# Antibody mutations against a Bacillota helix-turn-helix transcriptional regulator

Target sequence: MTNKNNYGIIVLTKKEGLKTRMENRIKELRKPLGLSQHRLGKRSGVTRITINRIETENTVPTLKVANDIANTLGVCIYQVFDLDGTGRYKCLNCNCDNN

Starting Fv, each chain numbered sequentially: VH: QVQLVQSGAEVKKPGASVKVSCKASGYIDDDPTIHWVRQAPGQGLEWMGYIIPNVDLTKYAQNFQDRVTMTRDTSISTAYMELSRLRSDDTAVYYCARPKFSEEDPSEPYWGQGTTVTVSS VL: DIVMSQSPSSLSASVGDRVTITCKSSQSLSSGGFGDDLVAWYQQKPGKSPKLLIYWASKRYSGVPDRFSGSGSGTDFTLTISSLQPEDFATYYCQQFPPSVTFGQGTKLEIK

Co-folded model of the target and the binder:
């Protein structure tokens, strides 16, 4: 049940029979900044459809795409994606928690 | 009609802090993003940062990052900007604002009336 | 951060004149992953808060007279006032966003 390796992120194993997912705050960050899925996609080098799939947790982005999204939003990648699975949206090894 | 109403003028000494409030009057938006912009006498507009309340996230302009704190109290529809370690070149009018960036943003833009902060020894 | 260089810093003109104010960004706003040209133009009169004229480089905000127009893309943006009116004498600022907000230095438009 491995998701597509073409996206470049190691996909975690399923919980409870669901596809492996990575939670995110893309919608919560882009909307107050006035960015639609289309505009975010254009600025991040992917389609609106791809942004929607990532935002709704149907596709795990590659590292490059995840970084491009975070840079477009102007915040640290840890603020956008739940990379450690804790729901804290904080990097324990860097100082980007409030930026 | 929605208005952003700011706290009154302040006079401070160098080294002190100032906290400016910005209250939405009339209609309460669900947690609007608020930007802070200042303008020194005879000078241009200088962006200080914004607060996105629903994700408890602030972004500060680089030259204010170590001295500014932006917070909010949703129970009274009020945003705050606090600037510490004041110096004379912090003398300015401080504005809160909700700008409009694209047609895809349904929000209407509005600016507060401004708060004059004077820092003098 | 992106720097917005606005020119001229001041301009003297008469009622009825056509005026052009320019703003140049230090990086292209429409390429290199930044997306659309999210440039705004503001008018500010002494003692007043800024008022939005133009957003998205060329879209006139509701209620703004059609003598105001914005144009440009990439690095070069302009605000044009096709026939100055007495109420147009003010200071004008360009502004870009995102990921942060930067303003041009301003253009003071004075009556000749």
């Amino acid at each position: 049940m491995t998701n597509k390796n073409n996206y470049g992120i190691i996909v975690l194993t399923k919980k409870e029979g669901l596809k492996t997912r990575m939670e995110n705050r893309i919608k919560e960050l882009r909307k107050p900044l006035g960015l639609s899925q289309h505009r975010l996609g254009k600025r991040s080098g992917v389609t609106r459809i791809t942004i929607n799939r990532i935002e709704t947790e149907n596709t795990v982005p590659t590292l490059k795409v995840a970084n491009d999204i975070a840079n477009t939003l102007g915040v640290c990648i840890y603020q956008v994606f739940d990379l450690d699975g804790t729901g804290r949206y904080k990097c324990l090894n860097c100082n980007c928690d409030n930026n | 009609q929605v208005q952003l109403v700011q706290s009154g003028a302040e006079v401070k000494k160098p080294g002190a802090s100032v906290k400016v409030s910005c209250k939405a009057s009339g209609y309460i938006d669900d947690d609007p993003t608020i930007h802070w912009v200042r303008q020194a006498p005879g000078q241009g507009l200088e962006w200080m940062g914004y607060i996105i309340p629903n994700v408890d996230l602030t972004k500060y302009a680089q030259n204010f990052q170590d001295r500014v704190t932006m917070t909010r109290d949703t129970s009274i529809s009020t945003a705050y900007m606090e600037l510490s370690r004041l110096r004379s070149d912090d003398t300015a009018v401080y504005y809160c604002a909700r700008p409009k960036f694209s047609e895809e943003d349904p929000s209407e833009p509005y600016w507060g009336q401004g708060t004059t902060v004077t820092v003098s020894s | 951060d992106i720097v917005m260089s606005q020119s001229p810093s001041s301009l003297s003109a008469s009622v009825g004149d056509r005026v052009t104010i320019t703003c140049k960004s230090s990086q292209s706003l429409s390429s290199g992953g930044f997306g659309d040209d999210l440039v705004a133009w503001y008018q500010q009169k002494p003692g007043k808060s800024p008022k939005l004229l133009i957003y998205w480089a060329s879209k006139r905000y509701s209620g703004v007279p059609d003598r105001f127009s914005g144009s440009g893309s990439g690095t070069d943006f302009t605000l044009t006032i096709s026939s100055l009116q007495p109420e147009d004498f003010a200071t004008y600022y360009c502004q870009q966003f995102p990921p942060s907000v930067t303003f041009g230095q301003g253009t003071k438009l004075e009556i000749k």

All structures and outcomes here are computed predictions, untested by experiment.

## VH and VL loops around target L29, P32 and R43

Trial 1 makes two VH mutations: P to Y at position 32, which has no stable contact, and L to V at position 57, which rests against target L29, V75 and Q79. How does this pair rate for binding?

Result: Most likely beneficial, and it becomes the baseline. VH Y32 grazes target P32, VH V57 keeps target L29 and Q79, and VH E104 loses its hydrogen bond to target S36. These contacts do not explain the gain.

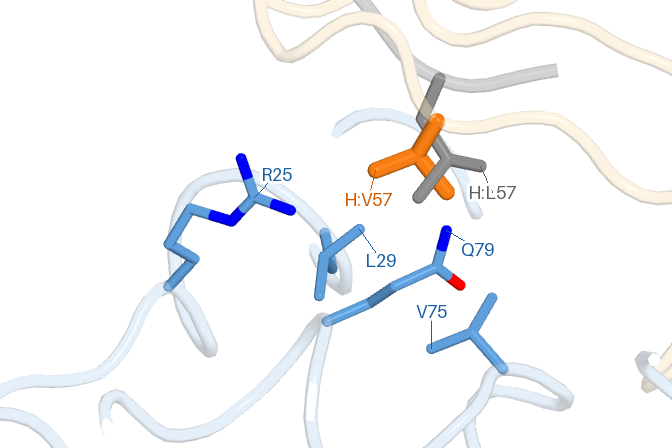
VH L to V at position 57, old side chain gray and new orange, with target R25, L29, V75 and Q79 in blue. Each close-up shows one of several predicted models, with close polar atoms joined by dashes; the description keeps to bonds found in a majority of the models.

Trial 2 changes VH V to H at position 57, against target L29 and Q79, and VL F to M at position 97, against target L33. Does this tend to improve or spoil binding?

Result: It is predicted to spoil it badly. VH H57 meets target L29 and V75, while VL M97 and VH I52 both lose target L33. Polar histidine may suit this greasy patch poorly, though neither mutation is isolated.

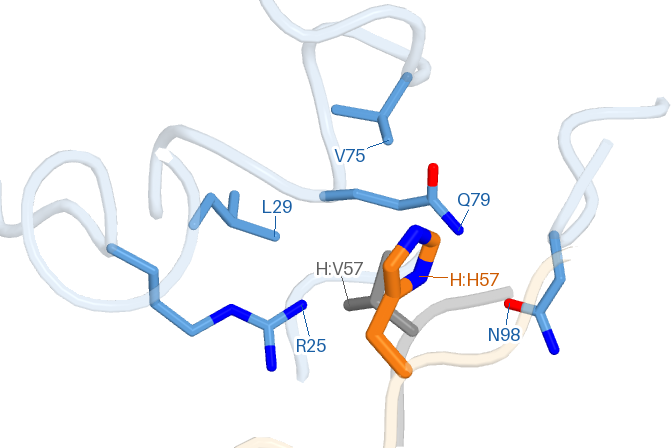
VH V to H at position 57, with target R25, L29, V75, Q79 and N98.

Trial 3 changes VL F to Y at position 34, without a lasting contact, and VL P to Y at position 98, against target R43. Would this hurt the binder's grip?

Result: No, predicted binding holds steady, and the baseline stays. VL Y34 brushes target K42, VL Y98 keeps target R43, and VL D36 adds a backbone hydrogen bond to that arginine.

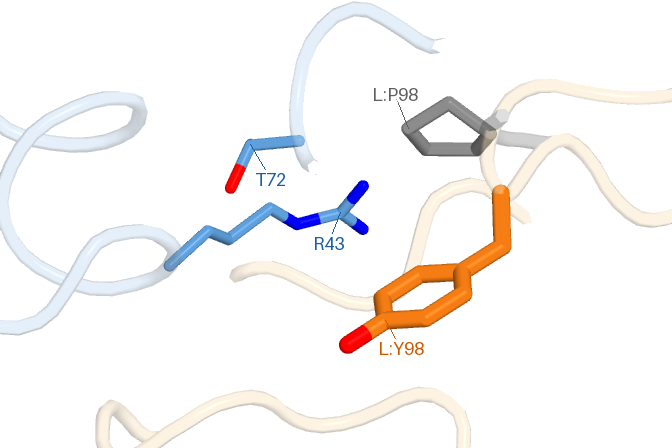
VL P to Y at position 98, with target R43 and T72.

Trial 4 changes VH Y to M at position 32, grazing target P32, and VL D to W at position 36, salt-bridged to target R39 and K42. How does this modification rate?

Result: Harmful, most likely. VH M32 still grazes target P32. VL W36 makes a backbone hydrogen bond to target R43, and VH E104 regains target S36, but these may not repay removing an acid from a basic patch.

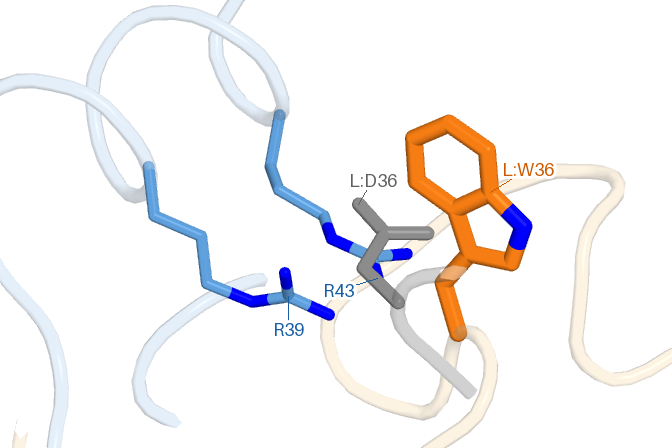
VL D to W at position 36, with target R39 and R43, the old binder laid onto the new pose.

Trial 5 changes VH I to S at position 52, nestled against target L29, P32 and L33, and VL F to Q at position 34, which has no regular partner. Is binding improved or spoiled?

Result: The prediction is much poorer, with no reliable placement of the binder. Small, polar serine probably cannot cover the hydrophobic surface as isoleucine does, although the VL mutation may contribute.

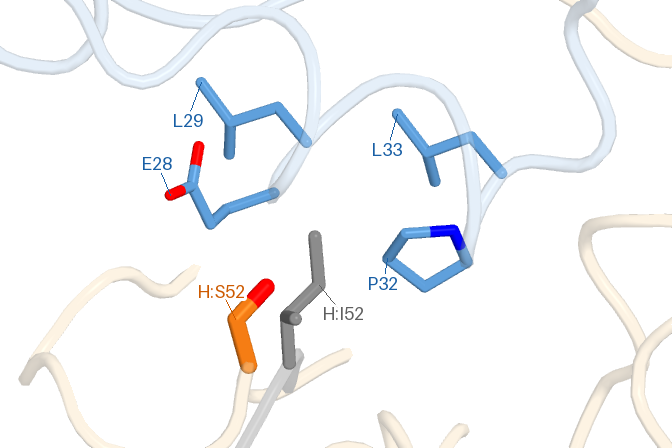
VH I to S at position 52, laid onto the earlier pose, with target E28, L29, P32 and L33.

Trial 6 changes VL F to L at position 34, still unengaged, and VL F to G at position 97, against target L33. Would the grip suffer?

Result: No, it is expected to hold, and the baseline stays. VL L34 reaches target K42. VL G97 and VH I52 lose target L33, but VL P98 picks it up and VL P99 meets target G74, perhaps compensating. This tolerance points toward the histidine as the problem in trial 2.

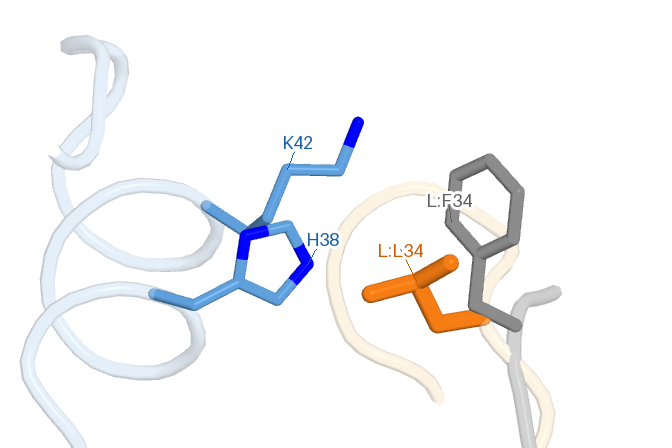
VL F to L at position 34, with target H38 and K42.

## CDR-H1 and CDR-L1

Trial 7 changes VH Y to E at position 32, lightly touching target P32, and VL D to Y at position 37, which lacks a stable contact. How should this pair be rated?

Result: Very harmful, most likely. VH E32 keeps the light touch and VL Y37 gains nothing, so the contacts leave the loss unexplained.

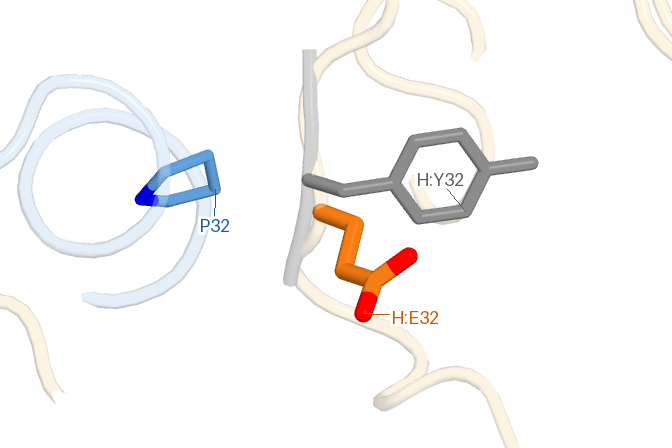
VH Y to E at position 32, with target P32.

Trial 8 changes VH T to W at position 33, skimming target P32 and L33, and VL D to E at position 36, paired with target R39 and K42. Does this help or spoil binding?

Result: It is predicted to spoil it severely, and no dependable pose emerges. Glutamate preserves the charge, so crowding by tryptophan seems the likelier cause, though the longer acid could also fit poorly.

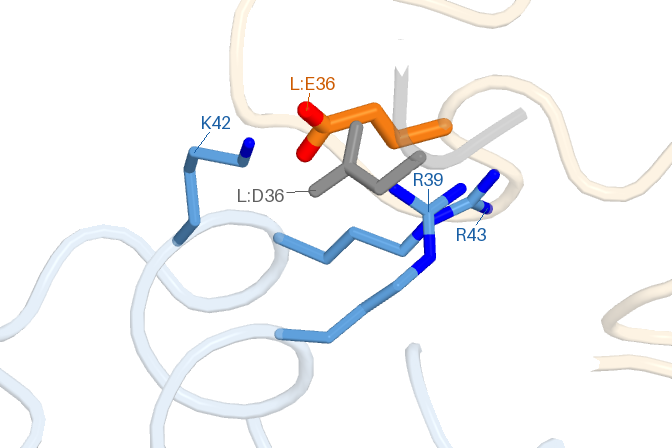
VL D to E at position 36, laid onto the earlier pose, with target R39, K42 and R43.

## CDR-H3 and the surrounding loops

Trial 9 changes VH P to V at position 99 and VH E to D at position 103, neither in steady contact with the target. Would this weaken the grip?

Result: No, predicted binding improves greatly, and this becomes the baseline. Neither new residue holds a contact, but VH F101 now lies against target P32, L33 and G34. VH I52 loses target L29, and VH S102 loses its hydrogen bond to target G34. The pair may reshape the loop to seat the aromatic ring.

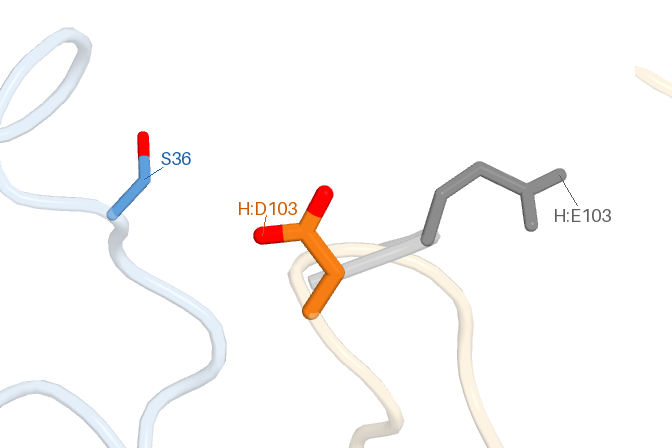
VH E to D at position 103, with target S36, the old binder laid onto the new pose.

Trial 10 changes VH V to I at position 55, touching target R25 and E28, and VH E to P at position 104, bonded to target S36 and R39. How does this rate?

Result: Neutral, most likely, and it is not kept. VH I55 meets target E28 and L29, while VH P104 has no lasting contact. Either the glutamate's bonds add little or isoleucine offsets their loss.

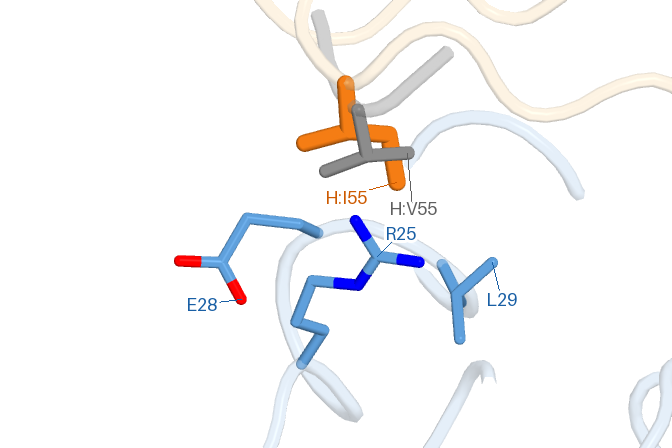
VH V to I at position 55, with target R25, E28 and L29.

Trial 11 changes VL W to I at position 56, against target R39, and VL P to M at position 98, brushing target L33 and R43. Does binding tend to improve or decline?

Result: Neither, by prediction, so the baseline stays. VL I56 only grazes target R39, and VL M98 grazes target R43. New packing of VL P99 against target L33 and L73 may compensate.

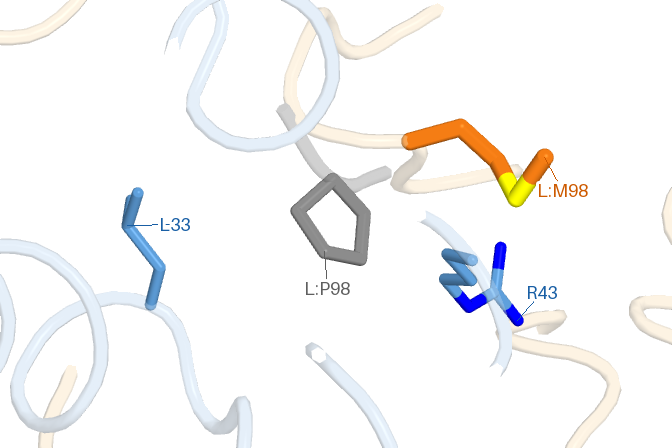
VL P to M at position 98, with target L33 and R43.

Trial 12 changes VH T to N at position 33, now against target P32, and VL P to L at position 98, skimming target L33 and R43. Would this hurt the grip?

Result: Yes, modelled binding weakens sharply. VH N33 keeps target P32 and VL L98 meets target L33 and L35. VH F101 loses target P32, and VH E104 loses its bonds to target S36 and R39, with VH D103 taking over the salt bridge. Either mutation may unsettle CDR-H3.

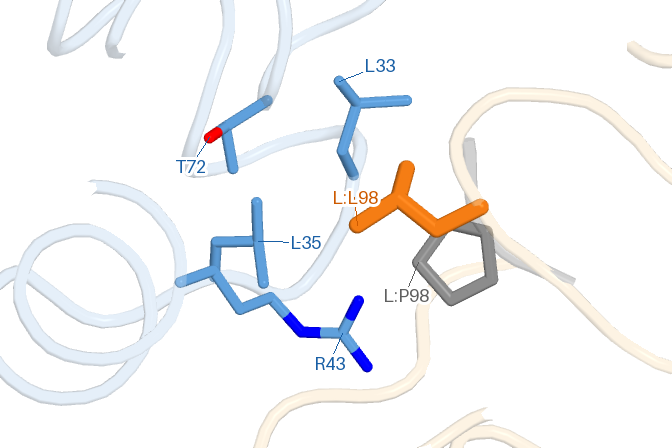
VL P to L at position 98, with target L33, L35, R43 and T72.

Trial 13 changes VH E to D at position 104, bonded to target S36 and R39, and VL F to L at position 34, now against target K42 and R43. What rating fits?

Result: Most likely neutral, leaving the baseline unchanged. VH D104 keeps both partners and adds a hydrogen bond to the target S36 backbone, so the shorter acid apparently suffices. VL L34 retains only target K42.

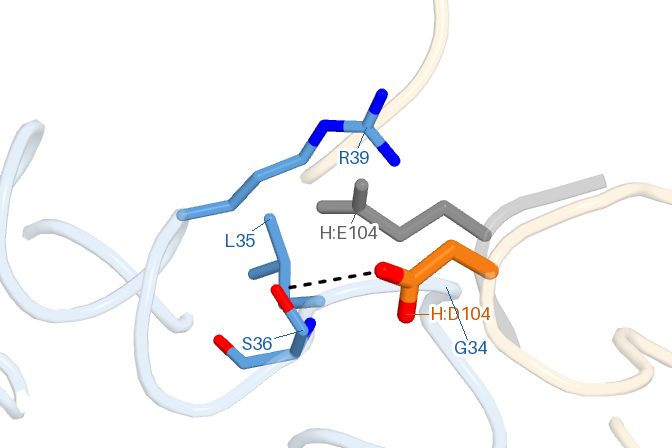
VH E to D at position 104, with target G34, L35, S36 and R39.

Trial 14 changes VH T to Y at position 33, against target P32, and VH V to W at position 55, against target R25 and E28. Does this improve or spoil binding?

Result: It is expected to spoil it greatly, and the binder cannot be placed with confidence. Either ring may be too bulky, but three different replacements in poor variants suggest that VH 33 needs threonine's compact shape.

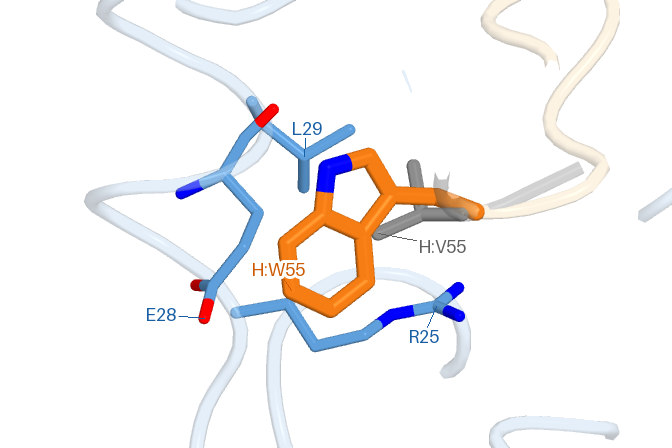
VH V to W at position 55, laid onto the earlier pose, with target R25, E28 and L29.

## Target L33 and the interface rim

Trial 15 changes VH F to W at position 101, covering target P32, L33 and G34, and VL L to I at position 38, grazing target R43. Would the grip loosen?

Result: No, computed binding holds steady, and the baseline stays. VH W101 keeps target L33 and G34, VL I38 leans on target R43, and VL D36 loses its salt bridge to target R39. Either aromatic ring seems to serve.

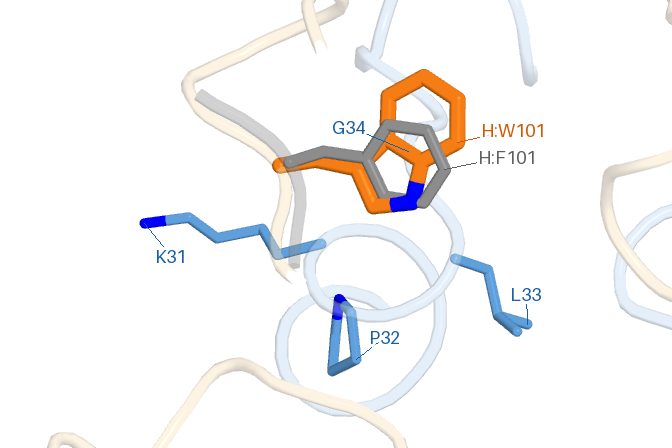
VH F to W at position 101, with target K31, P32, L33 and G34.

Trial 16 changes VH Y to W at position 50, against target L33, and VL L to G at position 38, grazing target R43. How does this pair rate?

Result: Beneficial, most likely, and it becomes the baseline. Both positions keep their partners. VH T33 trades packing for a hydrogen bond to the target P32 backbone, VH I52 regains target L29, and the VL G35 backbone bonds to target R39. The larger ring, the flexible glycine or both may help neighbouring residues settle.

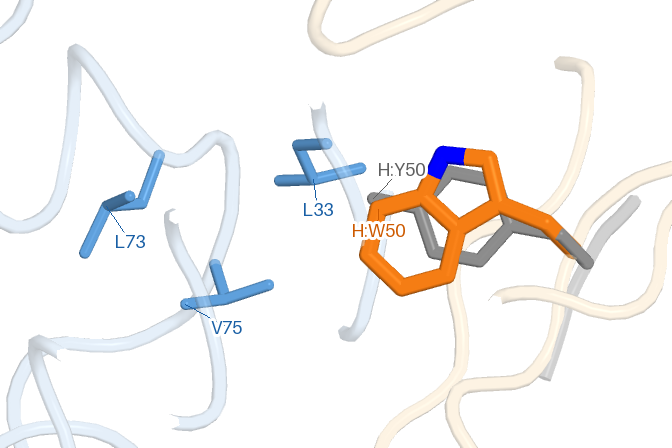
VH Y to W at position 50, with target L33, L73 and V75.

Trial 17 changes VH Y to L at position 32 and VH T to P at position 58, which lightly touch target P32 and N98 respectively. Is binding helped or spoiled?

Result: Predicted binding is badly spoiled. VH L32 has no stable contact, VH P58 brushes target N99, and VH V57 loses a contact with target V75. Proline may distort CDR-H2, or tyrosine may have supported CDR-H1.

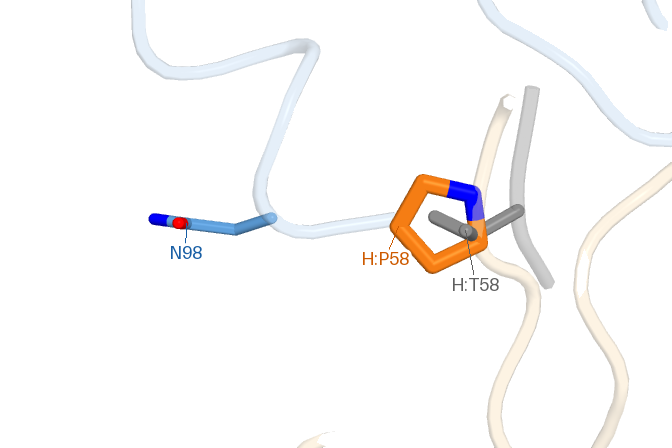
VH T to P at position 58, with target N98.

Trial 18 changes VH D to L at position 103, skimming target G34, L35 and S36, and VL G to T at position 32, skimming target K42 and R43. Would this hurt the grip?

Result: No, it is expected to stay level, and the baseline stands. VH L103 rests against target S36 and VL T32 brushes target K42. VL S31 gains target R43, VL D36 shifts its packing from target R43 to R39, and VH I52 loses target L33. These exchanges may cancel out.

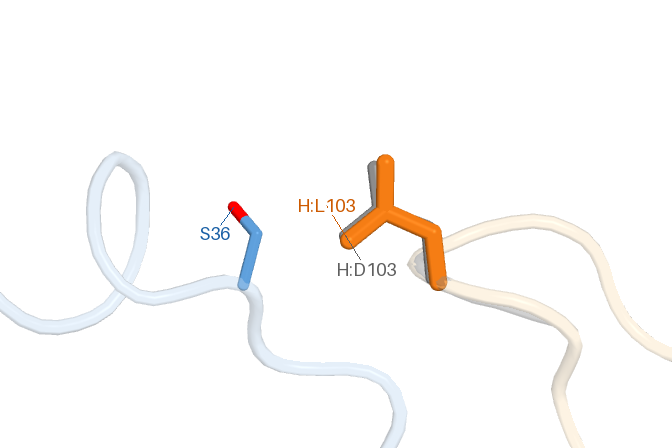
VH D to L at position 103, with target S36.

## The whole interface

The best design comes from trial 16, includes the mutations of trials 1 and 9, and is predicted to be far better than the start.

Its sequence: VH: QVQLVQSGAEVKKPGASVKVSCKASGYIDDDYTIHWVRQAPGQGLEWMGWIIPNVDVTKYAQNFQDRVTMTRDTSISTAYMELSRLRSDDTAVYYCARVKFSDEDPSEPYWGQGTTVTVSS VL: DIVMSQSPSSLSASVGDRVTITCKSSQSLSSGGFGDDGVAWYQQKPGKSPKLLIYWASKRYSGVPDRFSGSGSGTDFTLTISSLQPEDFATYYCQQFPPSVTFGQGTKLEIK

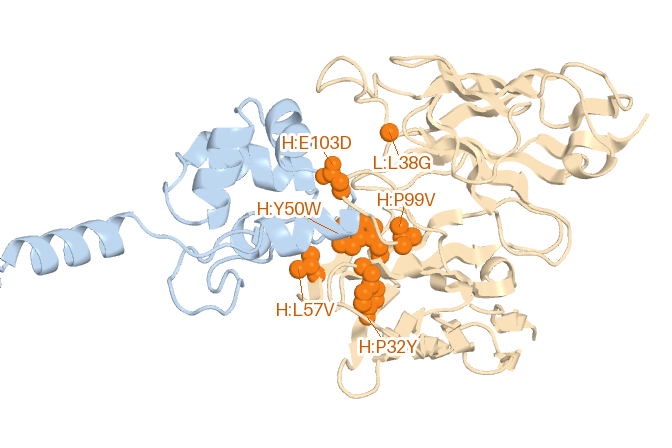
The final complex, target pale blue and binder pale orange, with side chains that differ from the start as orange spheres.

The predictions favor hydrophobic cover over target L29, P32, L33 and G34: aromatics at VH 50 and 101, isoleucine at VH 52, and compact nonpolar residues at VH 55 and 57. They also favor keeping VH Y32 and T33, VH V99 with D103, and VL G38 with VH W50.

Beside this core, the acids VL D36 and VH E104 complement the basic patch around target R39, although the VH acid appears replaceable. VL 34, 56, 97 and 98 each tolerate some substitutions.

Because the mutations come in pairs, individual blame is uncertain. The predictions nevertheless favor avoiding replacements for VH Y32 or T33, polar residues at VH 52 or 57, proline at VH 58, and tryptophan at VH 55 or VL 36.